The starting design is a 69-residue minibinder that lays its third helix along an N-acetyltransferase domain-containing protein from Acetobacter.

Target: MPHPPFTIRATRQEDVGQLPDLECSAAQSFKAHPDLAFLAQEPAAISVEEHSDCLAKQNSWVVVDAAQTLWGFLCAETHGDTLHILELSVAQVAQGKGLGTALVREVCTQAQNRHYRRITLTTFDNVPWNRPFYEKLGFVKTVPTQQDGFLLDILQEEAAFGFLPGMRCVMQKLLAG

Starting binder: MTWLERLLANYTLEQLEEIAELLRGRPLTRSGRRYGRAFARAVIRTSDDPEIKARMREILREHFGIELD

Predicted complex (target, then binder):
Amino acid sequence: MPHPPFTIRATRQEDVGQLPDLECSAAQSFKAHPDLAFLAQEPAAISVEEHSDCLAKQNSWVVVDAAQTLWGFLCAETHGDTLHILELSVAQVAQGKGLGTALVREVCTQAQNRHYRRITLTTFDNVPWNRPFYEKLGFVKTVPTQQDGFLLDILQEEAAFGFLPGMRCVMQKLLAG
Amino acid sequence: MTWLERLLANYTLEQLEEIAELLRGRPLTRSGRRYGRAFARAVIRTSDDPEIKARMREILREHFGIELD
Repeated sequence: MPHPPFTIRATRQEDVGQLPDLECSAAQSFKAHPDLAFLAQEPAAISVEEHSDCLAKQNSWVVVDAAQTLWGFLCAETHGDTLHILELSVAQVAQGKGLGTALVREVCTQAQNRHYRRITLTTFDNVPWNRPFYEKLGFVKTVPTQQDGFLLDILQEEAAFGFLPGMRCVMQKLLAG
Repeated sequence: MTWLERLLANYTLEQLEEIAELLRGRPLTRSGRRYGRAFARAVIRTSDDPEIKARMREILREHFGIELD
């Protein structure tokens, strides 16, 4: 049972071991979407090692409650002047409380302070908590150019791994200089 | 049956060889690695073709360091 108030902070090494299970909890929401239900059964959870890599580059954040329980995370990767969100997860029982919004807003502030030009992500175009959620936060759907090689690589790989053409989209938020 | 369940059940060796060629051509992005692992496990779980399952187990072992029963 989450116990407000909630605080966003940088991930610590002692948090990392809990994050894959937290993501698996969030992934259970995919059961409601027949084309995505396999992700509830075989979650694409970011590993402890991958979380440790994000943490080492100061690209990982958590949301905790008053009892210091973890209820969500956001981890990201740096690609030159772009900060790419790798995953945003909020535990299923903690959803609907604005925690995902709080995590994204913190990352936008951090990216601004670190002088990134933009934040990017890939997301499902047709899932209610995906593209529309990010649009309310100032992200826009975009088509990557040849200079966005890492985004093109991500889209190519997602298509190779079973997602329908057009099922995933790139979104970006340009940051003020 | 959903489209993705039908895809996974009818996945072909040609499609697996395209994945293998992708894996040899360059390192995957972190996003590709996470979805590649999930997809590979789903194919092994749902496919009725033992040659496809064996080939996907090879891919998991060789590229992702994962051994399935």

The structures, and every call on whether binding rises, falls or holds, are computed rather than measured.

On that helix, Arg30, Arg34, Arg37 and Arg45 pair with acidic target residues, while Tyr35 lies against the target's Leu39, Ala44 and Phe163. The binder's second helix and the following loop cover target Glu157 and Phe161, and its N-terminus rests by target Asp35 and Phe38. Each candidate mutates the baseline, the best binder so far, and is compared with it.

In the Leu22→Arg, Arg30→Tyr, Tyr35→Trp variant, the binder's predicted hold on the target is about unchanged. Arg22 meets target Ala160 instead of Glu157. Tyr30 trades salt bridges to target Asp53 and Glu77 for a hydrogen bond to Asp53, and Trp35 extends to target Phe124, Glu158 and Arg168. Extra packing may offset the lost charge pairing. None of these mutations is kept.

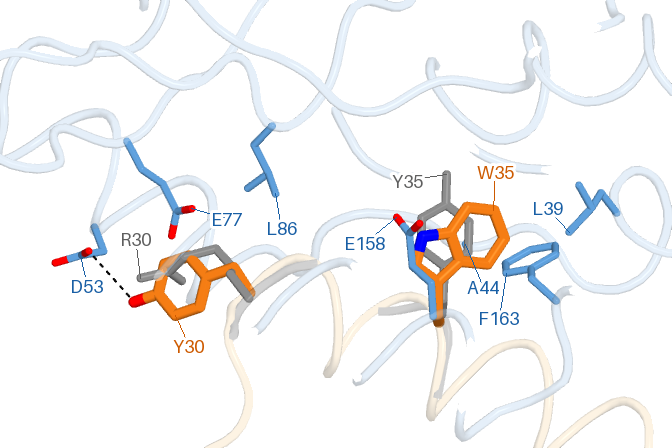
Tyr35→Trp and Arg30→Tyr, old side chains gray and new ones orange, with target residues including Asp53, Glu77 and Phe163 in blue. Dashes in these pictures mark polar contacts in a single prediction; the text counts only contacts that most of the models share.

With Leu22→Phe alone, modelled target binding is preserved. The ring adds target Gln156 and Ala160 to the Glu157 contact, but binder Arg26 loses its bonds to target Asp153 and Gln156. It looks like an even trade, and the baseline stays.

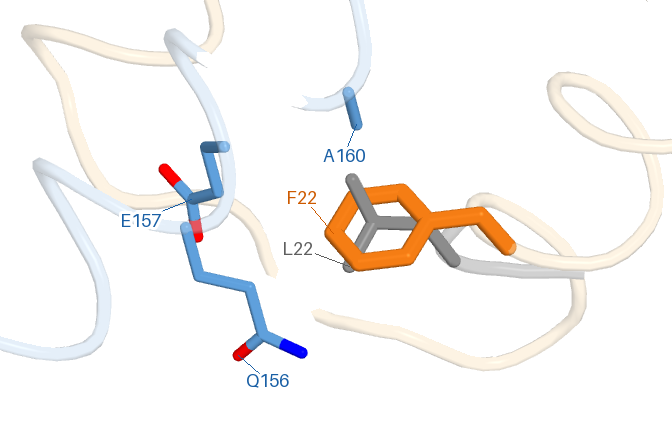
Leu22→Phe beside target Gln156, Glu157 and Ala160.

In the Leu28→Val candidate, predicted recognition of the target is poorer. Leucine reaches from the loop to target Glu157 and Phe161, whereas the shorter valine only grazes Glu157. Binder Arg26 also loses its salt bridge to that glutamate, so leucine's reach probably helps seat the loop.

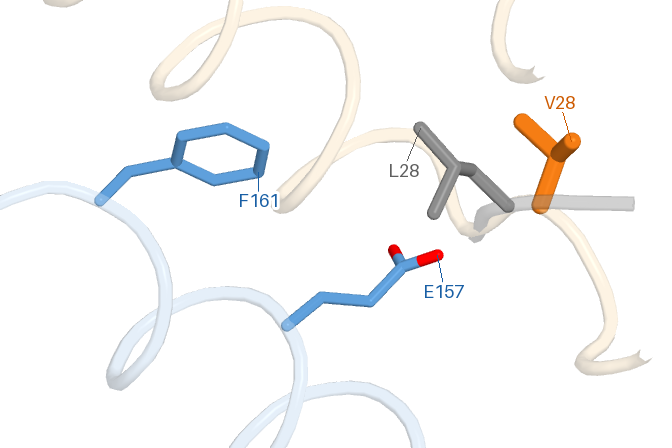
Leu28→Val with target Glu157 and Phe161.

Together, Tyr11→Phe, Arg33→His and Tyr35→Ala appear to impair binding in the model. Binder positions 11 and 33 had only glancing contacts to lose. Ala35 sits by target Glu158, Phe161 and Phe163 but no longer reaches Leu39 or Ala44. The missing ring is the likeliest cause, though this candidate doesn't isolate it.

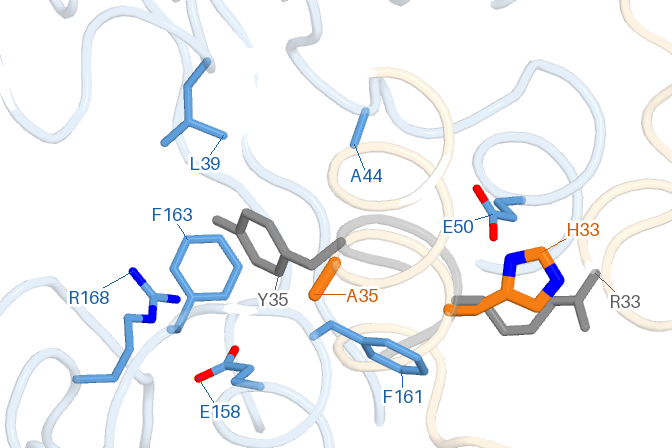
Tyr35→Ala and Arg33→His amid target residues including Leu39, Ala44, Glu50 and Phe163.

What Arg26→Ile, Arg30→Lys and Gly36→Asp do to predicted binding is weaken it sharply. The old arginines paired with target Asp153, Glu157, Asp53 and Glu77, and Gly36 just brushed target Phe161. The mutant can't be placed reliably, so there are no new contacts to read. Forcing a carboxylate into glycine's space near an aromatic ring could be costly, but that is a guess.

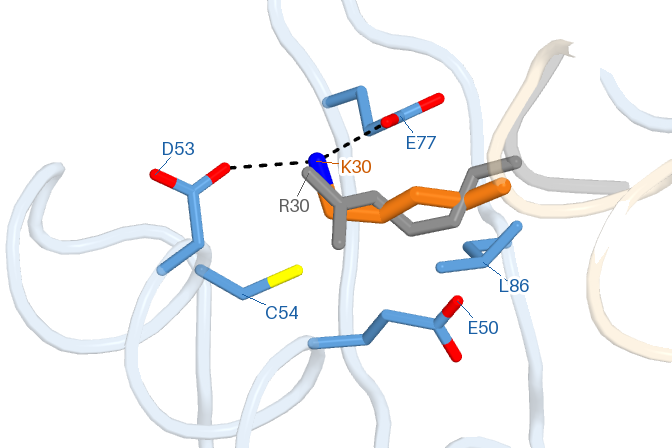
Arg30→Lys with target Glu50, Asp53, Cys54, Glu77 and Leu86.

With Leu22→Asn and Arg34→Leu, the binder's computed grip is far weaker. Arg34 formed salt bridges with target Glu23 and Glu87 and hydrogen bonds to the backbone of Ala44 and Leu86. Leucine can do neither, and simply rests against target Ala44 and Ile46. Asn22, meanwhile, loses touch with target Glu157.

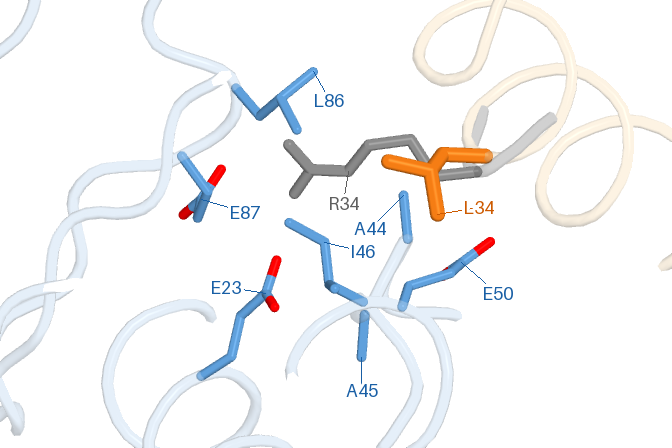
Arg34→Leu among target residues including Glu23, Ala44, Ile46 and Glu87.

For the Arg26→Glu, Pro27→Leu mutant, predicted binding is diminished. Position 27 skims target Glu157 either way, but Glu26 gives up the salt bridges to target Asp153 and Glu157 and finds no steady partner. An acid facing this acidic patch is plausibly repelled.

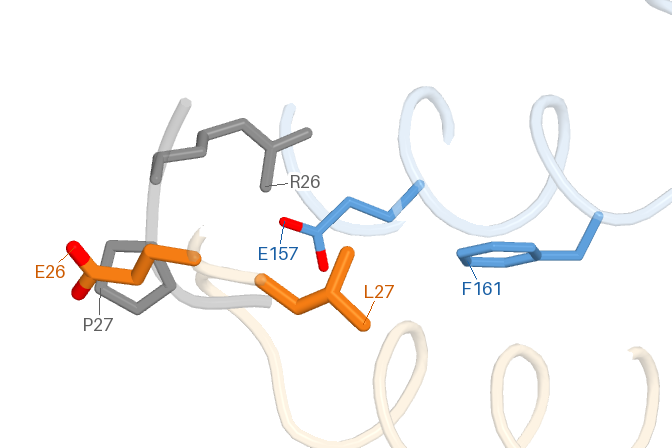
Arg26→Glu and Pro27→Leu near target Glu157 and Phe161, with the old binder overlaid on the new pose.

In the Thr2→Asp, Leu7→Val, Ile19→Thr variant, modelled recognition is essentially intact. Asp2 lets go of target Pro34, Val7 loses a faint contact with target Gly162, and Thr19 only brushes target Phe161, where isoleucine packed. These contacts seem dispensable here, but the mutations aren't carried forward.

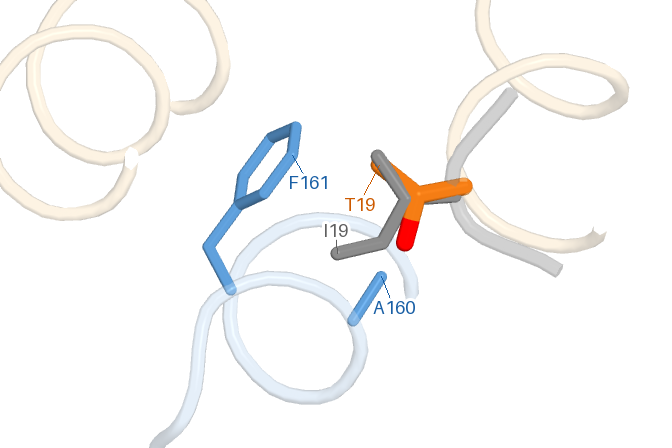
Ile19→Thr next to target Ala160 and Phe161.

Arg34→Leu by itself appears to impair computed binding. The bonds to target Glu23, Glu87 and the nearby backbone vanish again, leaving only packing against target Ile46. This isolates Arg34 as important, and suggests that Leu22→Asn contributed to the larger drop when the two were combined.

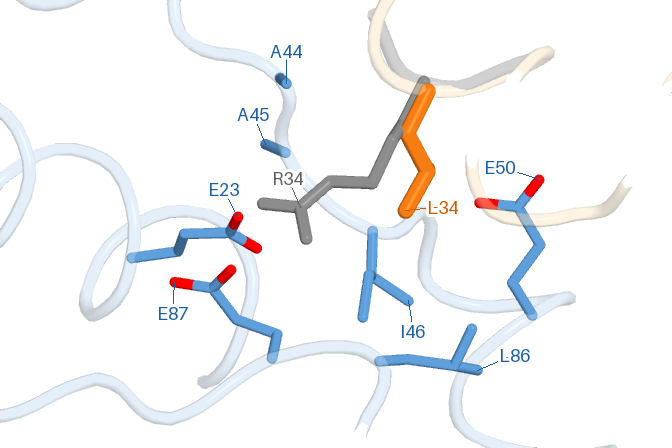
Arg34→Leu alone, with target residues including Glu23, Ile46, Leu86 and Glu87.

What Arg26→Ala does to predicted binding is leave it about as is. The salt bridges to target Asp153 and Glu157 go, while binder Tyr11 picks up a hydrogen bond to the backbone of target Phe161. The earlier Arg26→Glu candidate therefore probably suffers from its added negative charge or from Pro27→Leu, more than from losing arginine.

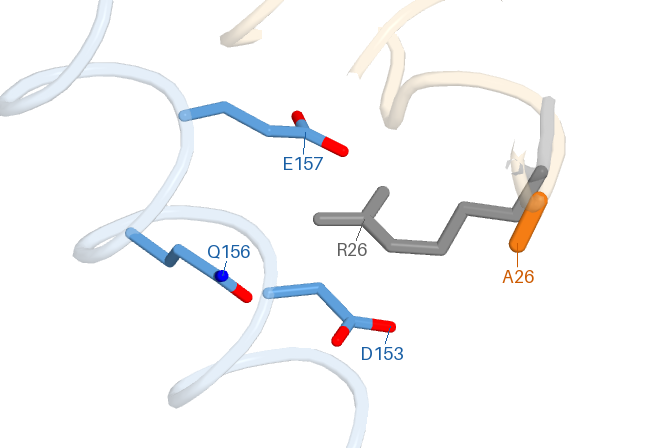
Arg26→Ala facing target Asp153, Gln156 and Glu157.

In the Arg37→Gln variant, the expected hold on the target is much the same. Glutamine keeps neither the salt bridge to target Glu50 nor the hydrogen bond to the backbone of target Ala45. Unlike Arg34, this arginine seems optional. The starting design is still the baseline.

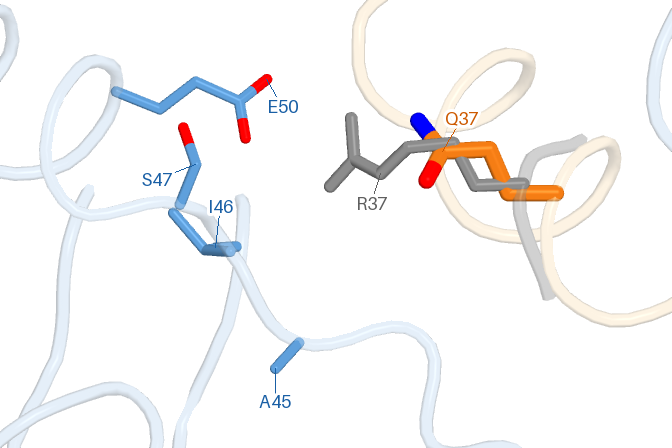
Arg37→Gln by target Ala45, Ile46, Ser47 and Glu50.

With Leu4→Met, Tyr11→Phe and Leu22→Phe, predicted target binding is enhanced. Met4 keeps leucine's packing against target Asp35 and Phe38, and its backbone now hydrogen-bonds to Asp35. Phe22 spreads over target Gln156, Glu157 and Ala160, while Phe11 makes no lasting contact. Leu22→Phe was neutral alone, which hints at Met4 or a combined effect. All three enter the baseline.

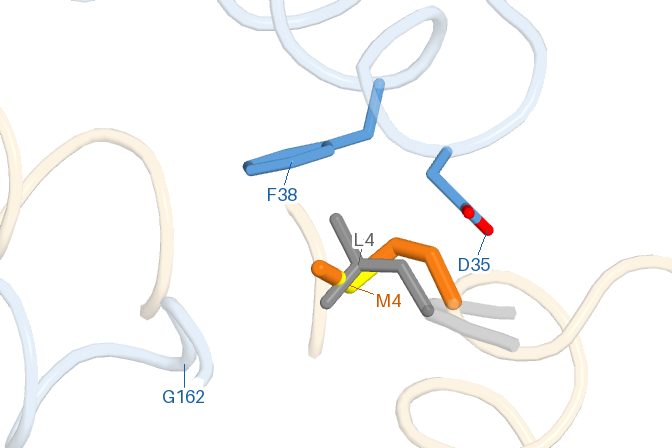
Leu4→Met with target Asp35, Phe38 and Gly162.

In the Ile19→Leu candidate, computed recognition is better. In the new baseline, Ile19 only skims target Ala160 and Phe161, whereas leucine settles against the Phe161 ring. The side chains are the same size, so moving the branch outward probably improves the fit, even though binder Leu28 loses contact with that ring. Leu19 is kept.

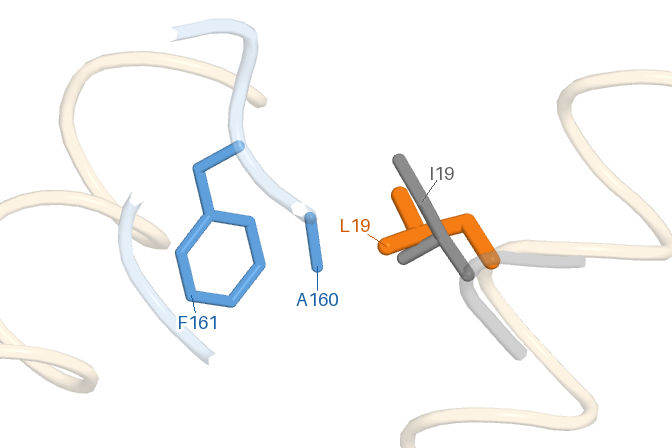
Ile19→Leu beside target Ala160 and Phe161.

Thr2→Ser appears to have no real effect on modelled binding. Serine retains the packing against target Pro34 and Asp35, and adds hydrogen bonds to Asp35 and the Pro34 backbone. The contacts don't explain why that brings no gain, though bonds at an edge often just replace bonds to water. Thr2 stays.

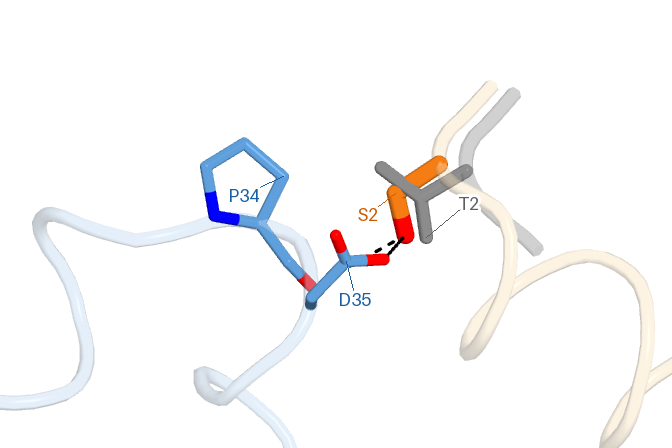
Thr2→Ser with target Pro34 and Asp35.

What Ser31→Leu and Arg33→Lys do to predicted binding is weaken it greatly. Ser31 hydrogen-bonded to target Glu158. Leucine cannot, and lies between target Leu86 and Ile154, while binder Arg34 loses its packing against target Glu87. Lys33 gives up only a marginal contact with target Glu50, so bulk at position 31 is the likelier problem, although neither mutation is tried alone.

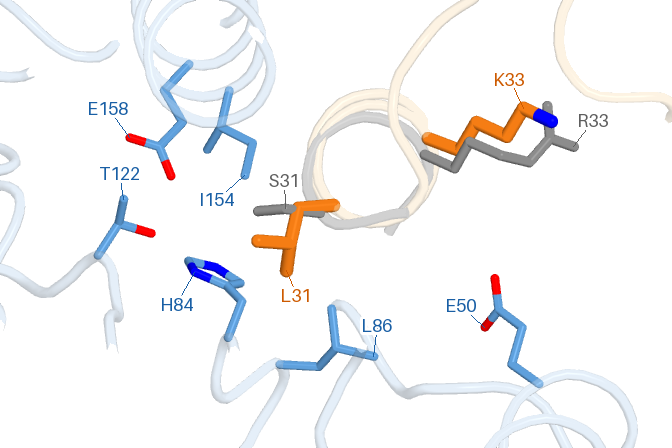
Ser31→Leu and Arg33→Lys among target residues including Glu50, Leu86, Ile154 and Glu158.

In the Trp3→Tyr, Phe11→Tyr variant, the binder's predicted hold is stronger. Trp3 lay against target Gly162 and Leu164. Tyr3 touches target Leu164 and Met167, hydrogen-bonds to the Gly162 backbone, and uses its own backbone to bond to target Asp35. The restored Tyr11 has no steady target contact, so position 3 is the more plausible, though unproven, source of the gain. Both are kept.

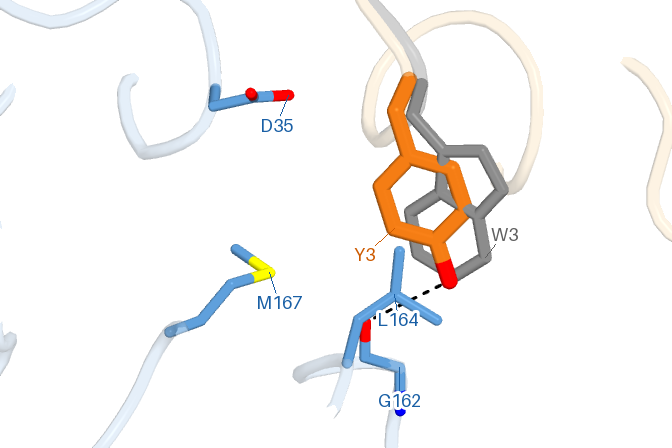
Trp3→Tyr with target Asp35, Gly162, Leu164 and Met167.

That candidate is the best overall. It differs from the start by Trp3→Tyr, Leu4→Met, Ile19→Leu and Leu22→Phe, and is predicted to bind far better, with a confidently modelled interface.

Final binder: MTYMERLLANYTLEQLEELAEFLRGRPLTRSGRRYGRAFARAVIRTSDDPEIKARMREILREHFGIELD

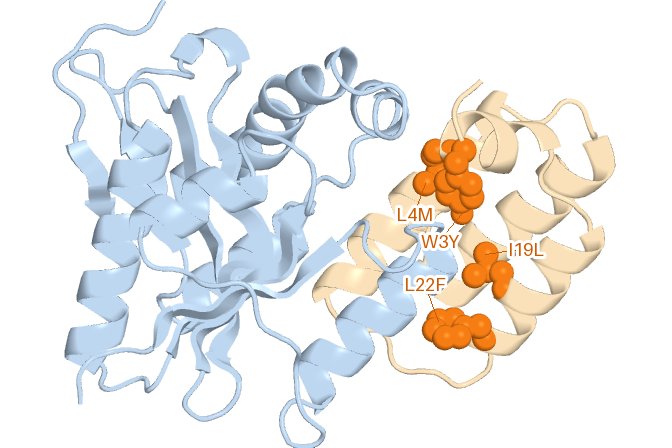
The final complex, with the target pale blue, the binder pale orange and the side chains that differ from the start as orange spheres.

For this target, the predictions favor a binder with arginine at 34 to engage target Glu23, Glu87 and the neighboring backbone, and leucine's reach at 28 beside target Glu157. Less directly, they favor a large aromatic at 35 against target Leu39, Ala44 and Phe163, and small residues at 31 and 36. The predicted gains come around that center: leucine at 19 against target Phe161 and, within combined mutations, tyrosine at 3 and methionine at 4 between target Asp35 and the Gly162 loop. Phenylalanine fits at 22 but shows no benefit alone.

The predictions argue against leucine at 34 or valine at 28, and probably against alanine at 35, bulk at 31, and acids at 26 or 36. They also value salt bridges unequally: the binder can give up Arg26 or Arg37 individually at little predicted cost, while Arg34 is the one to keep.